A nanobody on a bacterial sorting domain: reading the interface change by change

The target is a secretion system C-terminal sorting domain-containing protein from Bacteria; the sequence shown may be only one domain of it. The binder is a nanobody, a single antibody domain that usually binds through three variable loops, CDR1, CDR2 and CDR3, held on a framework. Every structure and every outcome described here is computed, not measured in a laboratory.

Target sequence: MPSLFKSGQNYPNPFNPSTKIQYRIPNSGYVTLKIYDVLGEEVAALVNKEQAPGTYEINFNASNLTSGIYFYQLKSGNNIQVKKMMLLK
Starting nanobody sequence: EVQLVESGGGLVQPGGSLRLSCAASGRTDGTYELGWFRQAPGKGRELVASIDRSDGDPYYPDSVEGRFTISRDNAKRMVYLQMNSLRAEDTAVYYCAALGISREEDLKWYWGQGTQVTVSS

Co-folded model of the target and the binder:
Amino acid sequence: MPSLFKSGQNYPNPFNPSTKIQYRIPNSGYVTLKIYDVLGEEVAALVNKEQAPGTYEINFNASNLTSGIYFYQLKSGNNIQVKKMMLLK
Amino acid sequence: EVQLVESGGGLVQPGGSLRLSCAASGRTDGTYELGWFRQAPGKGRELVASIDRSDGDPYYPDSVEGRFTISRDNAKRMVYLQMNSLRAEDTAVYYCAALGISREEDLKWYWGQGTQVTVSS
Repeated sequence: MPSLFKSGQNYPNPFNPSTKIQYRIPNSGYVTLKIYDVLGEEVAALVNKEQAPGTYEINFNASNLTSGIYFYQLKSGNNIQVKKMMLLK
Repeated sequence: EVQLVESGGGLVQPGGSLRLSCAASGRTDGTYELGWFRQAPGKGRELVASIDRSDGDPYYPDSVEGRFTISRDNAKRMVYLQMNSLRAEDTAVYYCAALGISREEDLKWYWGQGTQVTVSS
């Protein structure tokens, strides 16, 4: 991953039921931020749009999800980053 | 794409131990998480251990916490699952898995063929 890419670990982690994900987009482009469950099924899409360069923060509320691990994938141009987060209700 | 081959399954008595091994080959540079899943007859596949490729942080569900340990040897491209204090309900096919990115750029688990673990008197 590029050293300029600042994909923050979600905070708090573990979380219940809300957490924040901070990320940085270095170039304009189409950005997706998707949440997947432990089996690899997409359960949410928090970002799915064109974004300008900058630092962003997204709140994620998992009230309707069960406790366990989840993954989020940030895609911005050619950059893909995946992080693990833990929901403890 | 990554390829995974499990070994070490077998028949064991309750209270016994087994160590599963998983050899990873192919494109391992695109994986984010390694794990072990299991599937008992008539049930869905469930995670029993995972480990982050970058920092090695493990996760265990409550059903196996304290009994199972995931580990890896990056030099040998191996992932292990040490299973202690085995119970009949641990009987299942165990799968090594690697989390990567599909051609459609979605997250996807890549699975081994599985190894049978049977806990029985």

Residues are numbered sequentially along each chain, not by an antibody scheme. The site on the target is mostly a strand surface with two characters. One is greasy: Tyr36, Ile69, Phe71, Ile80, Val82 and Met86, with Val38 and Leu39 in a neighboring loop. The other is polar and positively charged: Gln73, Lys75 and Lys84, with Lys34 nearby. In the starting model, the binder's Tyr32 (CDR1) rests against Val82, and its Glu33 pairs with Lys84. The framework residues Phe37 and Leu47 cover Leu39, Val38 and Ile69, while Tyr59 (CDR2) sits on Ile69 and Met86. From CDR3, Leu99 meets Phe71, Ile101 meets Ile80, Glu105 pairs with Lys75, and Leu107 lies among Tyr36, Phe71 and Val82. Trp109 covers Leu39 and Phe71. Each step below changes two binder residues of the parent sequence, the best design so far, and is compared with that parent.

Step 1 changes aspartate 52 to glutamate in CDR2 and leucine 107 to aspartate in CDR3. The pair is predicted to be strongly damaging, and the parent sequence stays as it was. Asp52 only grazes the target's Lys84, whereas Leu107 sits among Tyr36, Phe71 and Val82. The model finds no reliable placement for the new side chains. A likely reason is that a charged aspartate is poorly suited to that greasy pocket, though the pair was not separated.

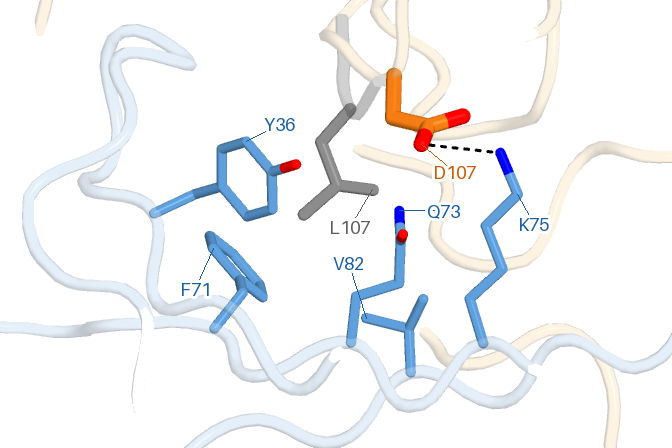
Leucine 107 to aspartate, with the old side chain in gray, the new one in orange and target residues, including Tyr36, Phe71 and Val82, in blue. These views use one predicted model apiece and draw its polar contacts as dashes; the text follows the consensus of the predictions, so the two can differ.

Step 2 changes tyrosine 32 to proline in CDR1 and serine 50 to alanine in CDR2. Predicted binding is far weaker, so the parent sequence is kept. Tyr32 rests on the target's Val82, while Ser50 has only slight contact with Ile69 and Lys84. Neither replacement is placed with confidence. Proline lacks the aromatic ring and also stiffens the backbone, which may disturb the loop; the share owed to alanine is unknown.

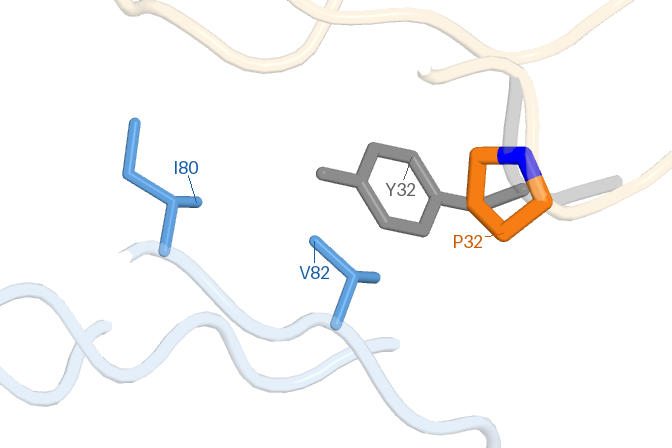
Tyrosine 32 to proline, shown near the target's Ile80 and Val82.

Step 3 changes serine 50 to threonine in CDR2 and leucine 99 to lysine in CDR3. The pair is predicted to be damaging, less drastically than the previous two, and is not carried forward. Leu99 lies against the target's Phe71; Ser50 is at the edge of Ile69 and Lys84. The new contacts cannot be read with confidence. Lysine's charge probably suits the aromatic Phe71 less well than leucine's greasy side chain does, but threonine may contribute too.

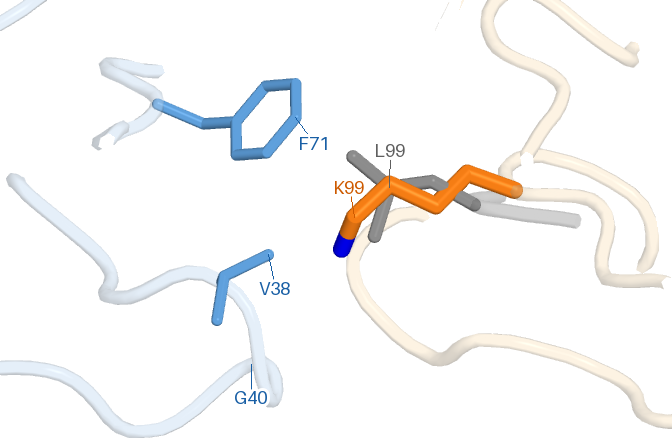
Leucine 99 to lysine, shown with the target's Val38, Gly40 and Phe71.

Step 4 changes isoleucine 101 to leucine and glutamate 105 to aspartate, both in CDR3. The pair is predicted to be advantageous, and it becomes part of the parent sequence. Leu101 still covers the target's Ile80. Asp105 keeps its backbone hydrogen bond to Gln73 and its salt bridge to Lys75, and now also touches Ile80. The shorter acid may simply fit more closely while keeping its negative charge, although the gain belongs to the pair.

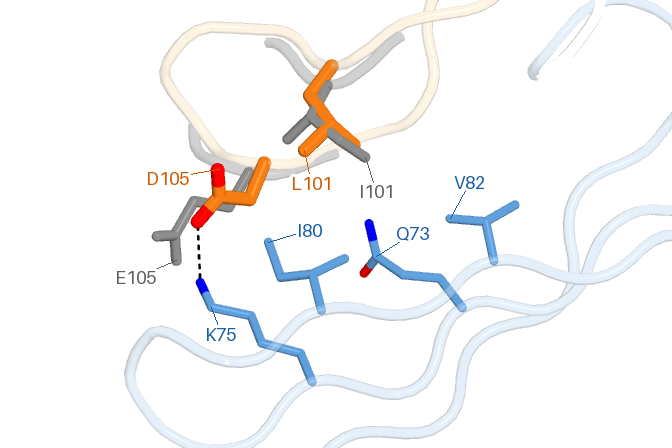
Isoleucine 101 to leucine and glutamate 105 to aspartate, shown with the target's Gln73, Lys75, Ile80 and Val82.

Step 5 changes tyrosine 32 to leucine in CDR1 and aspartate 57 to glycine in CDR2. Predicted binding is much weaker, and the parent sequence is unchanged. Leu32 still lies on the target's Val82, as the tyrosine did, and position 57 only skims Lys84 before and after. Elsewhere, the binder's Trp109 loses its contact with Phe71. The local contacts do not account for so large a drop; loss of the aromatic ring at position 32 is one possible cause.

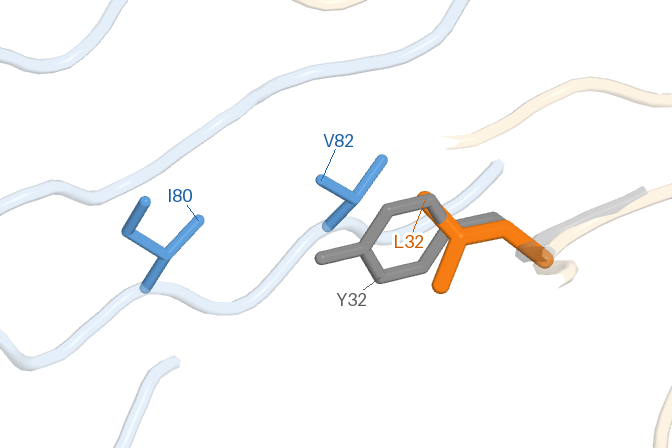
Tyrosine 32 to leucine, shown beside the target's Ile80 and Val82.

Step 6 changes aspartate 52 to serine in CDR2 and leucine 101 to asparagine in CDR3. Predicted binding is stronger, and both changes enter the parent sequence. Ser52 grazes the target's Lys84 much as the aspartate did. Asn101 stays against Ile80 and adds a hydrogen bond to Gln73, while the binder's Asp57 gains a salt bridge with Lys84. Asparagine's polar amide plausibly suits Gln73 better than leucine can, but the two changes were made together.

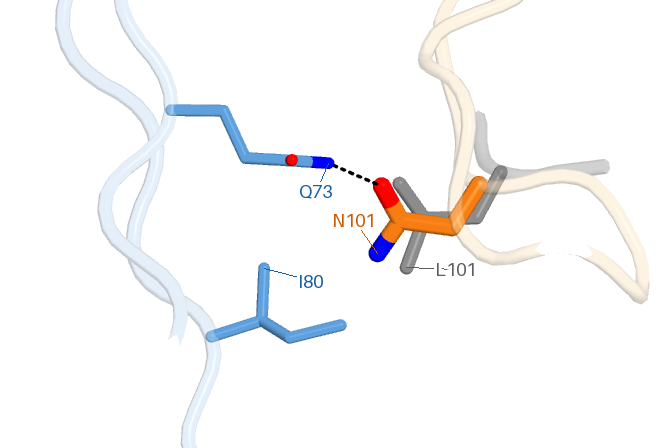
Leucine 101 to asparagine, shown with the target's Gln73 and Ile80.

Step 7 changes serine 50 to alanine in CDR2 and leucine 107 to proline in CDR3. The pair is predicted to be severely damaging, so neither change is kept. Pro107 still touches the target's Tyr36 but gives up Phe71 and Val82 for Gln73. Ala50 retains only a slight touch on Ile69. Farther off, Phe37 loses Leu39, Asp57 its salt bridge with Lys84, and Asn101 its hydrogen bond to Gln73. Proline's rigid shape may shift the loop, which would fit such widespread losses.

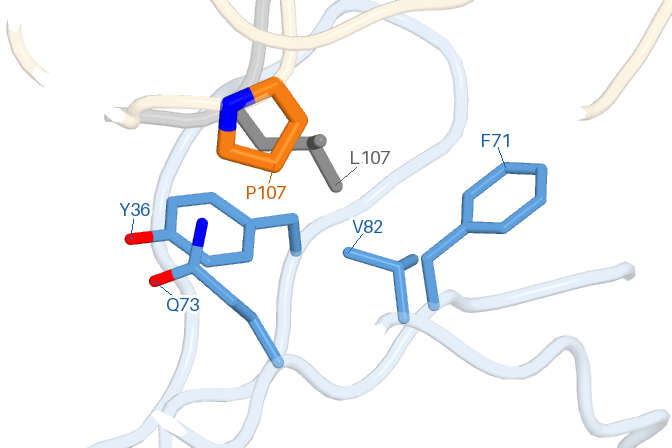
Leucine 107 to proline, shown with the target's Tyr36, Phe71, Gln73 and Val82.

Step 8 changes arginine 53 to aspartate in CDR2 and arginine 103 to glutamate in CDR3. The pair is predicted to be tolerated, with essentially no difference in binding, and the parent sequence stays in place. Neither arginine has a steady contact with the target, and neither acidic replacement gains one. Reversing charge probably matters little here because both side chains lie away from the interface.

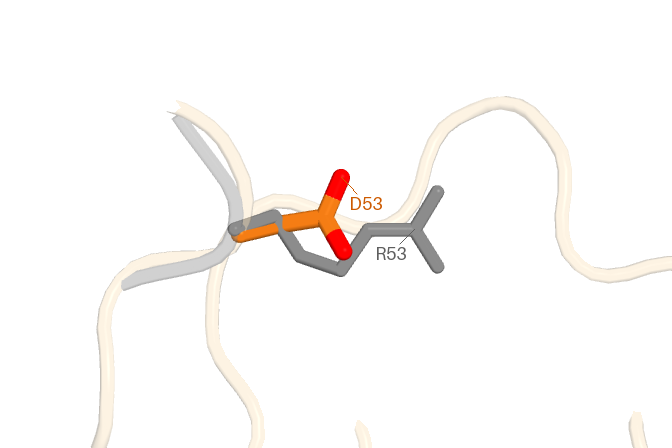
Arginine 53 to aspartate, with no target residue close enough to be drawn.

Step 9 changes aspartate 57 to asparagine in CDR2 and aspartate 106 to lysine in CDR3. Predicted binding is about the same, and the changes are not carried forward. Asn57 keeps the backbone hydrogen bond to the target's Lys84 but, having no charge, loses the salt bridge. Lys106 makes only passing contact with Tyr36 and Gln73, where the aspartate also brushed Lys34. That salt bridge may therefore add little, unless lysine 106 offsets its loss.

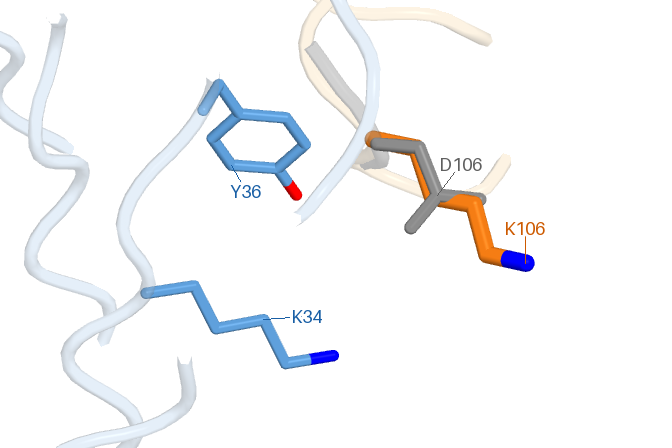
Aspartate 106 to lysine, shown near the target's Lys34 and Tyr36.

Step 10 changes proline 58 to threonine in CDR2 and aspartate 106 to arginine in CDR3. The pair is predicted to be advantageous and joins the parent sequence. Thr58 now lightly touches the target's Lys84, which proline did not reach. Arg106 trades the aspartate's loose contacts for a hydrogen bond to the backbone of Gly40. Arginine's long, polar side chain may explain that new bond, though the benefit cannot be assigned to it alone.

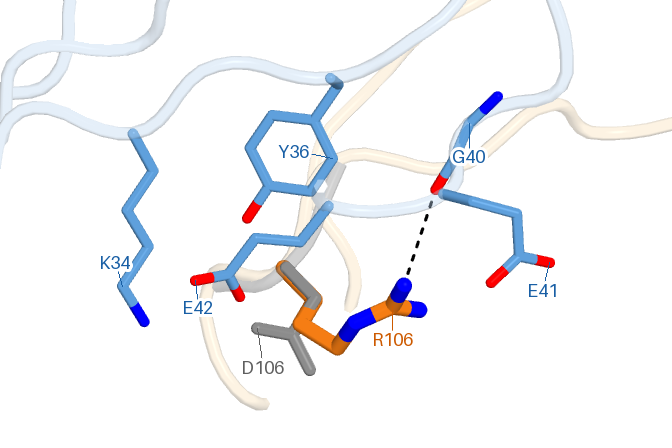
Aspartate 106 to arginine, shown with the target's Lys34, Tyr36, Gly40, Glu41 and Glu42.

Step 11 changes leucine 99 to tryptophan and leucine 107 to glutamate, both in CDR3. Predicted binding is far weaker, and the parent sequence is retained. Leu99 sits on the target's Phe71, and Leu107 touches Tyr36, Phe71 and Val82; the model offers no dependable placement for either replacement. Glutamate brings charge into greasy surroundings and tryptophan brings bulk, so either could plausibly be at fault.

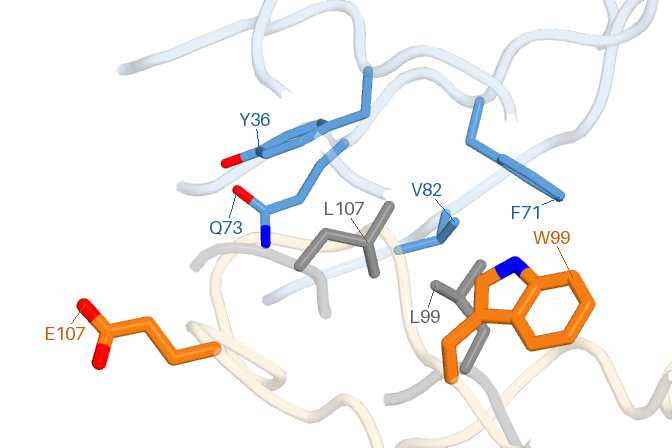
Leucine 99 to tryptophan and leucine 107 to glutamate, laid onto the earlier design's pose, with the target's Tyr36, Phe71, Gln73 and Val82.

Step 12 changes asparagine 101 to valine and arginine 106 to tyrosine, both in CDR3. The pair is predicted to be highly damaging, and the parent sequence does not change. Val101 still covers the target's Ile80 but loses the hydrogen bond to Gln73. Tyr106 gives up the bond to the backbone of Gly40 and only brushes Tyr36. Losing two polar contacts at once is a reasonable explanation, without showing which matters more.

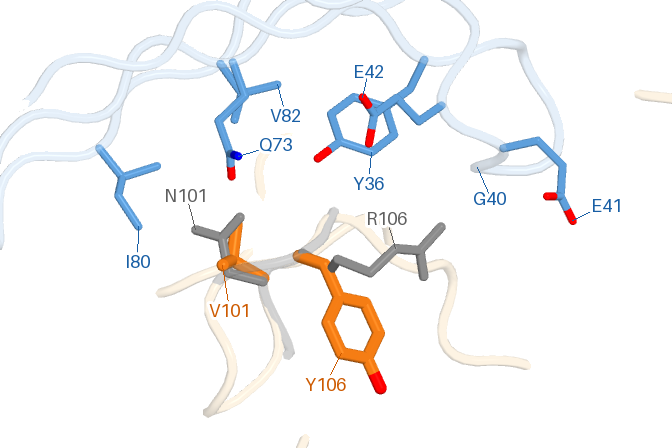
Asparagine 101 to valine and arginine 106 to tyrosine, shown with target residues including Tyr36, Gly40, Gln73 and Ile80.

Step 13 changes tyrosine 32 to tryptophan in CDR1 and aspartate 57 to phenylalanine in CDR2. Predicted binding is much weaker, so both changes are dropped. Yet Trp32 touches the target's Ile80 and Gln81 as well as Val82, and Phe57 keeps the backbone bond to Lys84 while covering Lys84 and Met86. The salt bridge to Lys84 is gone, and the binder's Leu107 loses Phe71. More contact does not mean a better prediction here; the added bulk may disturb the fit nearby.

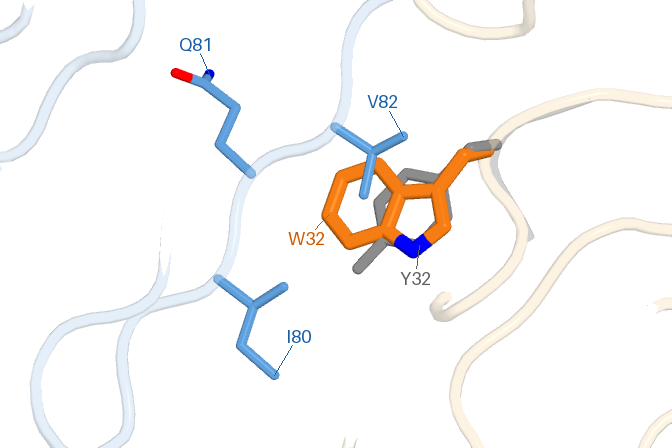
Tyrosine 32 to tryptophan, shown with the target's Ile80, Gln81 and Val82.

Step 14 changes serine 52 to tyrosine in CDR2 and leucine 99 to aspartate in CDR3. The pair is predicted to be strongly damaging, leaving the parent sequence as it was. In this parent, Ser52 hydrogen-bonds to the target's Lys84 and Leu99 lies on Phe71. No trustworthy placement emerges for the new residues. Aspartate's charge is probably a poor match for Phe71, while tyrosine's extra size at position 52 could also do harm.

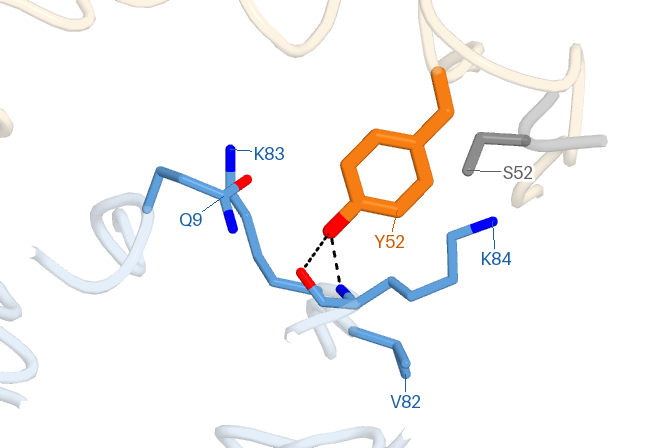
Serine 52 to tyrosine, shown with the target's Gln9, Val82, Lys83 and Lys84.

Step 15 changes glycine 100 to lysine and arginine 106 to lysine, both in CDR3. Predicted binding is weaker, though not drastically, and the parent sequence is kept. Position 100 has no steady target contact before or after. Lys106 loses the hydrogen bond to the backbone of the target's Gly40, and the binder's Ser52 loses its bond to Lys84. Positive charge alone apparently does not replace what arginine does at 106, although lysine 100 may share the blame.

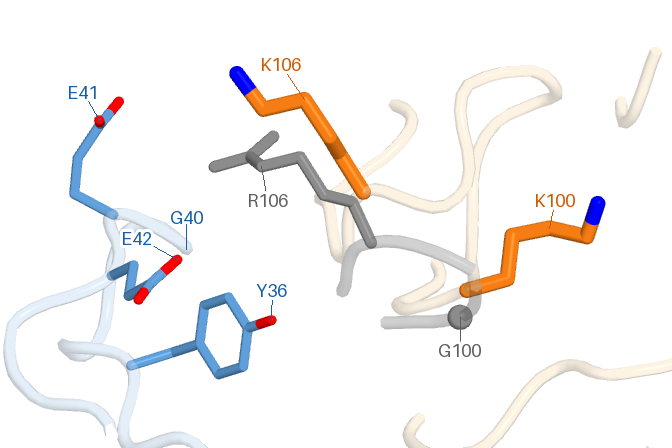
Glycine 100 to lysine and arginine 106 to lysine, shown with the target's Tyr36, Gly40, Glu41 and Glu42.

Step 16 changes tyrosine 32 to methionine in CDR1 and aspartate 57 to asparagine in CDR2. The pair is predicted to be severely damaging and is not adopted. Met32 still rests on the target's Val82, and Asn57 keeps its backbone bond to Lys84 but not the salt bridge; Ser52 also loses its bond to Lys84. Since asparagine 57 was tolerated in step 9, though in an earlier parent and with a different partner, the loss of tyrosine's aromatic ring is the likelier cause.

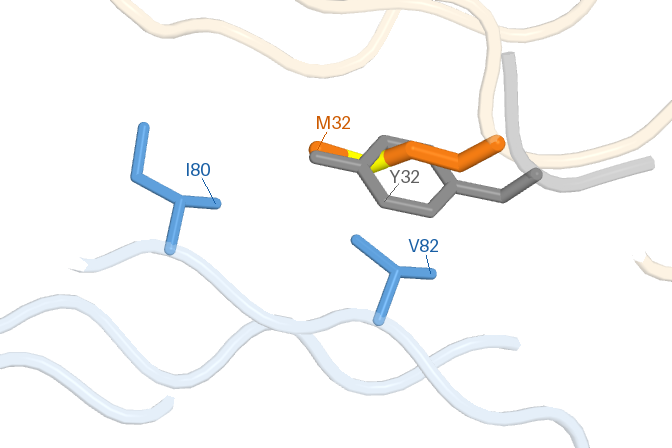
Tyrosine 32 to methionine, shown with the target's Ile80 and Val82.

The best design is therefore the parent sequence set at step 10. It differs from the start by serine 52, threonine 58, asparagine 101, aspartate 105 and arginine 106, and its predicted binding is far stronger than the starting sequence's.

Final nanobody sequence: EVQLVESGGGLVQPGGSLRLSCAASGRTDGTYELGWFRQAPGKGRELVASISRSDGDTYYPDSVEGRFTISRDNAKRMVYLQMNSLRAEDTAVYYCAALGNSREDRLKWYWGQGTQVTVSS

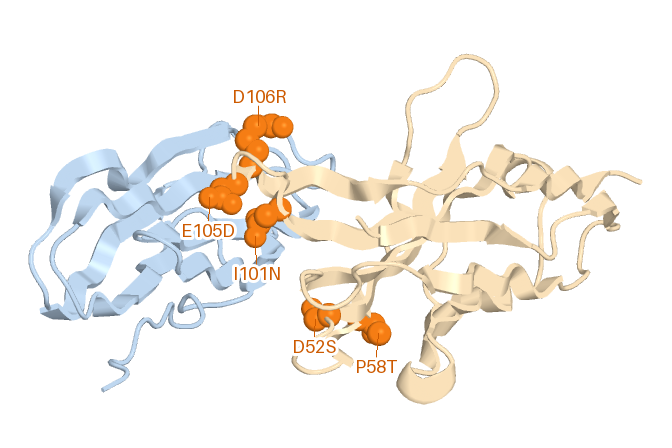
The whole final complex, with the target in pale blue, the binder in pale orange and the side chains that differ from the start as orange spheres.

What does this target want from a binder? The predictions favor greasy side chains over its greasy strand surface. Leucine at 107 faces Tyr36, Phe71 and Val82, and every pair that replaced it, with aspartate, glutamate or proline, fared far worse. Leucine at 99, on Phe71, also looks worth keeping: lysine, tryptophan and aspartate all appeared in losing pairs, though never alone. Tyrosine at 32 is favored over proline, leucine, tryptophan and methionine, again with a partner changed each time; touching Val82 is evidently not enough.

Around this core, the predictions favor polar partners matched to their neighbors: a short acid at 105 for Lys75, asparagine at 101 for Gln73 and Ile80, and arginine at 106 for the backbone of Gly40. Serine at 52 can bond to Lys84, where a small side chain seems safer than tyrosine. At 57, the charge that pairs with Lys84 may be dispensable, since asparagine was tolerated once. Positions 53 and 103, away from the target, accept a reversal of charge together but offer no clear gain. What the predictions advise against is charge or proline at 107, charge at 99, and trading a well-fitted side chain for a larger one merely to gain contacts.